An arginine stood out on the surface we are going to look at, a long, positively charged side chain beside a patch of valines and threonines. It belonged to our target, a STAS domain-containing protein from Streptomyces.

Here is the target's sequence: MGLSAAVVVTAPGSPDEIAGVAPRGEFDMDASEPLAEALTAALRSPSRGTLLDLSGLTFADSTLLGLLLSTVEDHREEGRALVIAGPFASSVWRVFTVTGVVSHLPLAADRREALGRLRSDEASPHA

And here is the starting minibinder, 73 residues in three helices: SEEMRRLIREFNRLLARFLEVVDDREDPDDEEVLAEIEELMEQLIRLAQMLFGDRGISAAEMRRSLEAFVRSQ

The two are predicted to dock like this:
């Protein structure tokens, strides 16, 4: 049962829309399950892709990276576009960069860029 | 899959320990600390190879990133 982060979910009503998931606050192991549930729901909804907006996170520990890796893999398996939007708080960025895996995450600098990628060409998670 | 989730949890546990060891060190030349950092890097790289396969970062790239992080602290 997670405590640290509230999750804002935008569930689309049609396959032409984008599913949105936006955790806010501090992210740690306790927040992992609610966010994972929201991302699973986004993947199951009819949508052209998922926007994971991390700009509302003020802190994250390494648990976030694990969840993101699972989410990227789940979206890849389903053939569904995913973009992860910043700007990223310094603790979030630190988690992304220490191992170098950041270069393989579908990151966008902000929500506007992420939406542009999801709308323009069924944005491939890794193209 | 449950196996993938277990590997991800292990990877994150080791990453948390690695960050803690690097952040809390008082003497960057302490041989015991350097050995623990090296062991943690090897384990992280091994788990990353299992988790990401060909779609992830190479072992050499990850080692360079981890080493650069240690030097920057």
């Amino acid at each position: 049962m997670g405590l640290s982060a509230a999750v804002v979910v935008t569930a689309p009503g049609s396959p032409d829309e984008i599913a949105g998931v936006a955790p806010r606050g501090e992210f740690d192991m306790d927040a992992s399950e609610p966010l994972a549930e929201a991302l699973t729901a986004a993947l199951r909804s009819p949508s052209r892709g998922t926007l994971l907006d991390l700009s509302g996170l003020t802190f994250a520990d390494s648990t976030l990276l694990g969840l993101l890796l699972s989410t990227v893999e789940d979206h890849r398996e389903e053939g569904r576009a995913l973009v992860i939007a910043g700007p990223f708080a310094s603790s979030v960025w630190r988690v992304f960069t220490v191992t170098g895996v950041v270069s393989h995450l579908p990151l966008a600098a902000d929500r506007r860029e992420a939406l542009g990628r999801l709308r323009s060409d069924e944005a491939s998670p890794h193209a | 899959s449950e196996e993938m989730r277990r590997l991800i949890r292990e990877f994150n546990r080791l990453l948390a320990r690695f960050l803690e060891v690097v952040d809390d060190r008082e003497d960057p030349d302490d041989e015991e600390v350097l050995a623990e950092i090296e062991e943690l890097m090897e384990q992280l790289i091994r788990l990353a190879q299992m988790l990401f396969g060909d779609r992830g970062i190479s072992a050499a790239e990850m080692r360079r990133s981890l080493e650069a992080f240690v030097r920057s602290q």

Every structure and every effect on binding that I describe came from computation, not experiment. Each design was made by swapping binder residues in the running best, which at first was the starting sequence.

We began with L19H, in the binder's first helix, where leucine rested on the target's V98. Looking at L19H, the predicted binding verdict was strongly unfavorable. The model could not place this binder with confidence, so I can only infer that a polar ring was a poor partner for that valine.

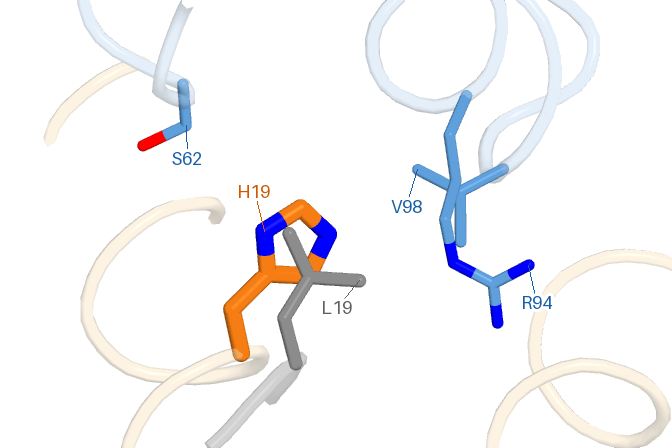
Here is L19H near target S62, R94 and V98, with the old side chain gray, the new one orange and the target's residues blue. Here and below, any dashes link polar atoms that lie close in one sampled model; the text follows the consensus of the predictions, so the two can differ.

The swap S65Q lay in the third helix, where serine sat against target T99. Of the two, the running best and the S65Q variant, the better predicted binder was neither, so serine stayed. Glutamine hydrogen-bonded to the backbone of target G100, apparently trading one modest contact for another.

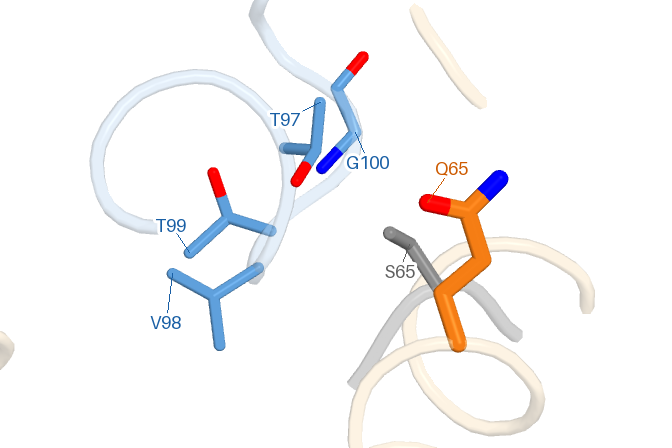
This is S65Q beside target T97, V98, T99 and G100.

Next came R55Q, at a loop arginine that only grazed target H104. For modelled binding, R55Q was neutral, and it was not kept. Glutamine grazed the same histidine, so there was probably little at stake.

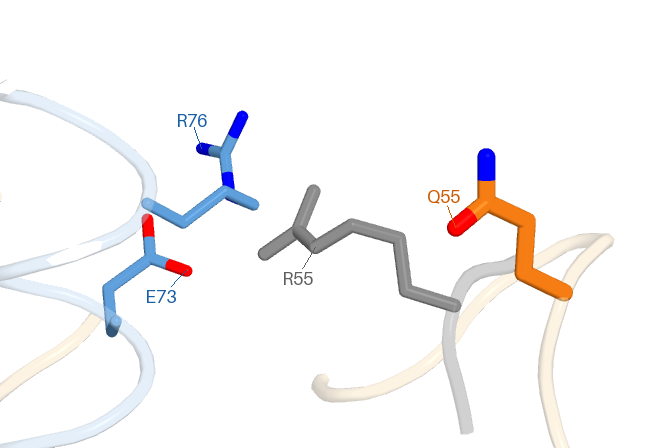
R55Q appears here with target E73 and R76.

Back in the first helix, I8H replaced an isoleucine lying against target G66 and S70. In silico, the variant's affinity improved greatly, and it became the running best. The binder shifted, and H8 settled against target M29, S62 and T63, hydrogen-bonding to S62 and the backbone of T63. Binder R5, F11 and N12 picked up packing on target M29, S62 and D61, respectively. In exchange, binder N12 lost its bond to the target's G66 backbone, and binder L15 and F52 left target T99 and V101. Histidine can both pack and hydrogen-bond, which likely suited this hydroxyl-rich patch, though the whole rearrangement may have contributed.

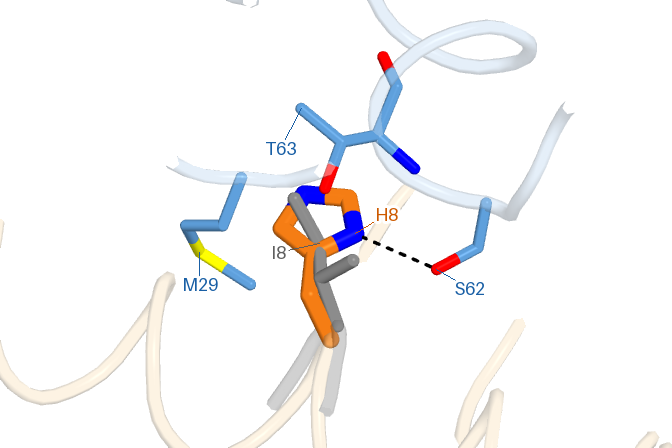
I8H is shown with target M29, S62 and T63, the old binder laid onto the new pose.

With F69M we moved to a third-helix phenylalanine that leaned on target R94 and V98. The mutant was expected to bind less avidly than the running best and was set aside. Methionine reached only V98, and binder L19 lost its hold on that valine. A new hydrogen bond from the binder's G56 backbone to target H104 apparently did not make up for the thinner packing.

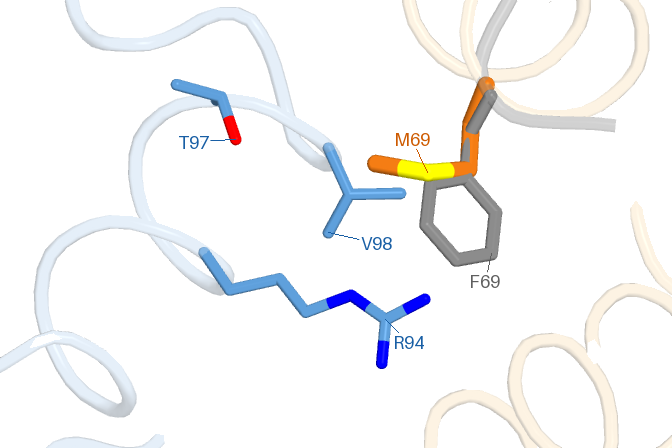
Here is F69M with target R94, T97 and V98.

The next design combined H8V, N12R and D23Q. Binder H8 had held target M29, S62 and T63, N12 had hydrogen-bonded to target D61 and S62, and D23 had formed a salt bridge with target R94. Looking at this trio, the computed verdict was heavily unfavorable. V8 made no lasting contact, while R12 and Q23 merely brushed target S62 and R94, respectively. Polar attachments had gone at both ends of the helix's contact face, so I cannot blame any single swap.

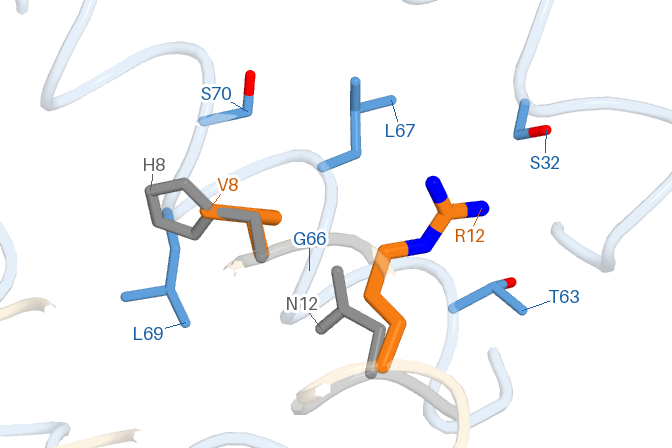
H8V and N12R are shown near target T63, G66, L67 and S70, the old binder laid onto the new pose.

F69V returned us to the phenylalanine on target R94 and V98. Between the running best and this variant, the better predicted binder was the running best, by a wide margin. Valine repeated the contact changes seen with methionine, and binder D23 also lost its salt bridge to target R94. A short, branched side chain probably gave these neighbors too little support.

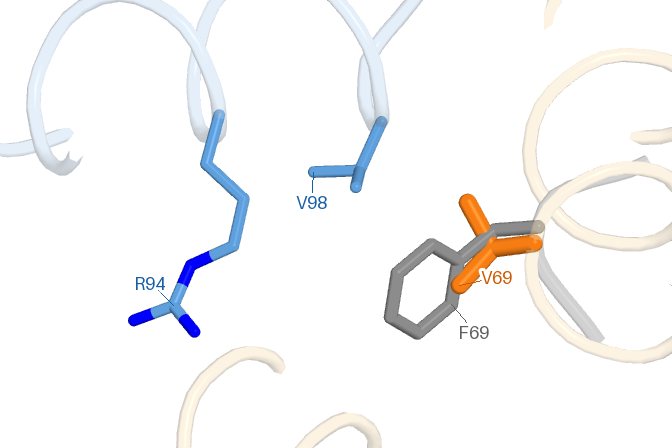
This view shows F69V with target R94 and V98.

F69Y added a hydroxyl to that same ring on target R94 and V98. For predicted binding, the swap was neutral, and phenylalanine stayed. Tyrosine packed only on V98, but the neighboring contacts survived. That suggested that preserving the surrounding packing mattered more than touching the arginine from this position.

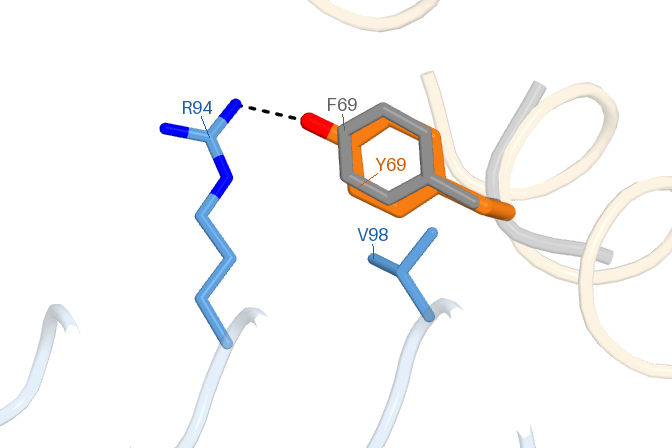
F69Y is drawn beside target R94 and V98.

Then H8R replaced the histidine nestled against target M29, S62 and T63. The computed affinity declined relative to the running best. Arginine still touched M29 and T63 but made neither of histidine's hydrogen bonds. Binder R9 gained target M29, and binder S65 bonded to the backbone of target T97 and V98, yet these apparently could not replace the compact ring's fit.

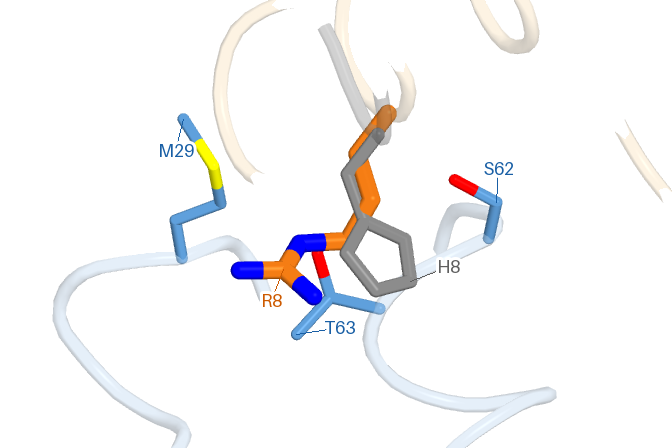
Here is H8R among target M29, S62 and T63.

H8Y, I57V and E61S came together. Besides the histidine on target M29, S62 and T63, they changed a loop isoleucine touching target G100, V101 and H104, and a glutamate hydrogen-bonded to that H104. This mutant was expected to bind far less avidly than the running best. Y8 packed on target S62 and T63 without hydrogen bonds, V57 moved to target L69, and S61 found no stable partner. Binder F52 also left target S62. The lost hydrogen bonds were a plausible cause, but the swaps were not tested separately.

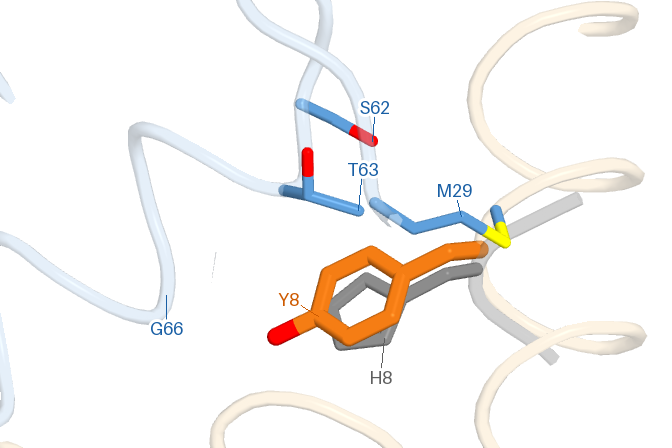
H8Y is shown with target M29, S62, T63 and G66.

In the second helix, L51N changed a leucine that just skimmed target S62. The predicted verdict on L51N was neutral, and leucine stayed. Asparagine remained just as peripheral. Binder G56 and S65 gained hydrogen bonds while binder N12 and R55 lost bonds to target S62 and S70, and those changes may have cancelled.

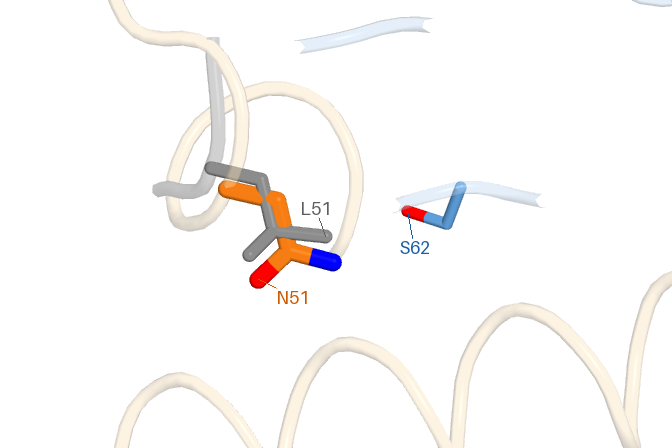
This is L51N near target S62.

Another design joined L19F, D24E and F69Y. Binder L19 had touched target V98, F69 had touched target R94 and V98, and D24 had no regular partner. Of the two designs, the better predicted binder was the variant, so all three swaps entered the running best. F19 and Y69 each packed on target R94 and V98, while E24 stayed out of contact. Binder S65 gained target V98, and binder H8 slipped off target M29. Since F69Y alone had been neutral, I suspect the larger hydrophobic face of F19, although no design isolated it.

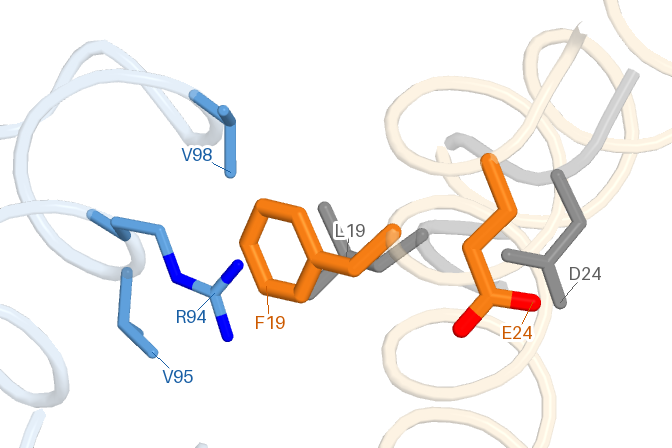
L19F and D24E appear with target R94, V95 and V98.

G56S gave a side chain to a loop glycine that scarcely reached target H104. For modelled binding, G56S was neutral, and glycine stayed. Serine met target L69 and binder H8 regained target M29, but binder R55 lost its hydrogen bond to target S70, perhaps an even exchange.

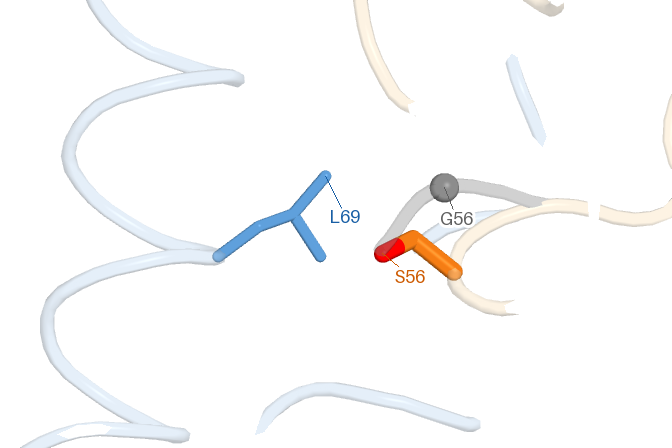
Here is G56S beside target L69.

Next door, I57P replaced the isoleucine then resting on target V101 and H104. In silico, affinity improved over the running best, and this design took its place. Proline lay against target G100 and V101. Its ring restricts the backbone, so it may have steadied the loop in a suitable shape; the contacts alone did not explain the gain.

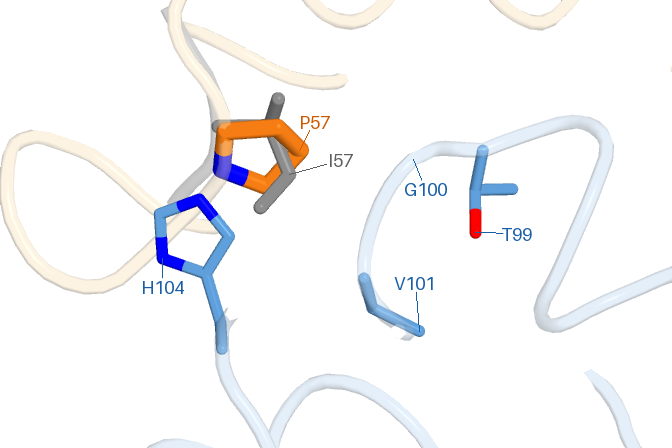
I57P is drawn with target T99, G100, V101 and H104.

Y69E put a negative charge where tyrosine now touched only target V98. The mutant was expected to bind about as well as the running best, and tyrosine stayed. Glutamate kept the V98 contact and formed a salt bridge with target R94, while binder F18 also reached V98. With F19 now present, charge pairing may have compensated for losing the tyrosine ring.

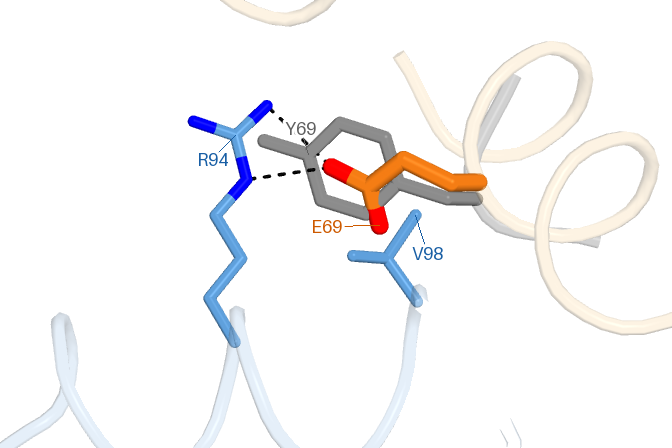
This view shows Y69E with target R94 and V98.

Then came H8S, N12E and G56S. Binder H8 had engaged target M29 and S62, N12 had bonded to target D61 and S62, and G56 had lightly brushed target L69 and H104. Looking at this combination, the computed verdict was sharply unfavorable. S8 hydrogen-bonded to target S62 and T63 but lacked histidine's packing, and S56 hardly touched target H104. E12 kept bonds to target S62 while bringing its negative charge close to target D61. Since G56S had been neutral earlier, repulsion and lost packing seemed the likelier causes.

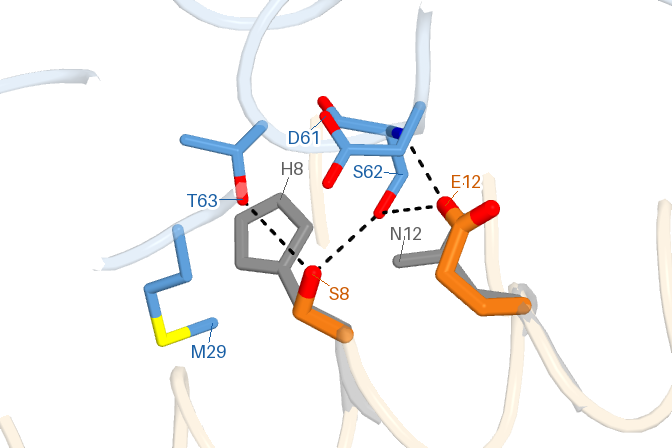
N12E and H8S are shown with target M29, D61, S62 and T63.

D23Q, G56M and Y69D changed, in turn, the salt bridge to target R94, the glycine near target L69 and H104, and the tyrosine on target V98. Of this variant and the running best, the better predicted binder was the running best. Q23 only grazed target R94, although D69 formed its own salt bridge there and kept V98. M56 packed on target L69, T99 and V101, and binder Q73 reached target R94. The relocated bridge may have been a poor substitute, but the contacts did not settle the matter.

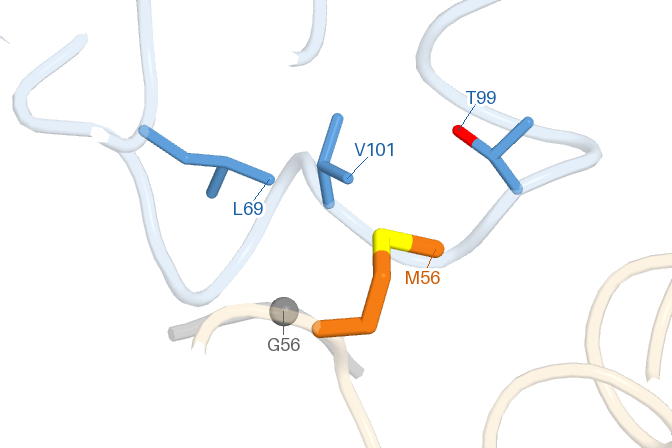
Here is G56M with target L69, T99 and V101.

L15I, L51Y and S65A altered a leucine on target V95, a leucine skimming target S62 and a serine on target V98. For predicted binding, the combination was detrimental. I15 moved to target V98, and A65 stayed on that valine. Y51 packed on target S62 as binder F52 lost it, and binder P57 gained target H104. Leaving V95 and disturbing F52 may have cost more than the new contacts returned.

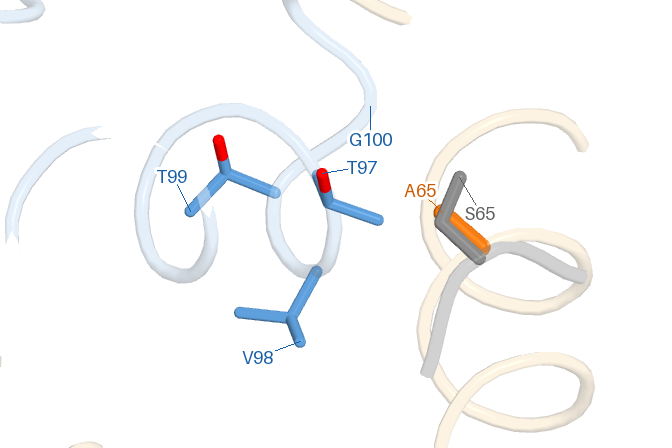
S65A appears beside target T97, V98, T99 and G100.

The best design overall was therefore the one that emerged from I57P. It carried I8H, L19F, D24E, I57P and F69Y, had a confidently modelled interface, and was predicted to bind far better than the start.

Here is its sequence: SEEMRRLHREFNRLLARFFEVVDEREDPDDEEVLAEIEELMEQLIRLAQMLFGDRGPSAAEMRRSLEAYVRSQ

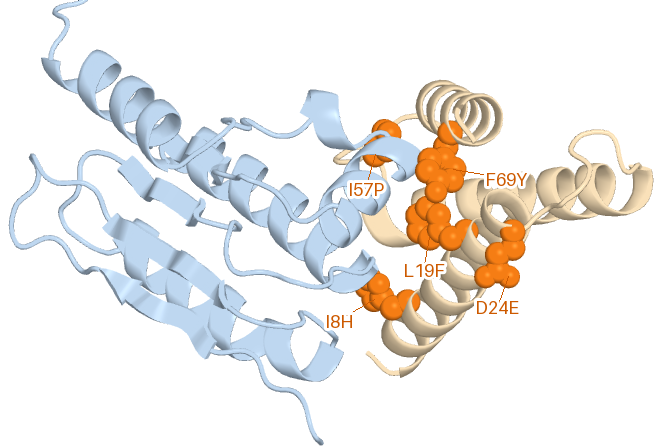
This is the whole final complex, the target pale blue and the binder pale orange, with side chains that differ from the start as orange spheres.

So what did this target want from a binder? At the patch formed by target M29, D61 and S62, the predictions favored side chains that both packed and hydrogen-bonded: histidine at binder position 8 and an uncharged asparagine at 12. Around target R94, V95 and V98, they favored a binder with leucine at 15, phenylalanine at 19 and aspartate at 23 for the salt bridge. Binder position 69 suited an aromatic ring, with glutamate an equal in the one setting tested. Between those patches, binder F52 covered target S62, L65, G66 and L69, and proline was preferred at binder position 57, against target G100 and V101.

The predictions argued against histidine at binder position 19, arginine at 8, and methionine or valine at 69. Less directly, because those swaps came in groups, they warned against a small residue or tyrosine at 8, a charge at 12, and giving up the acid at 23. Single swaps at binder positions 51, 55, 56 and 65 made little computed difference, even when they added a contact, so I would always weigh a new contact against whatever its neighbors gave up.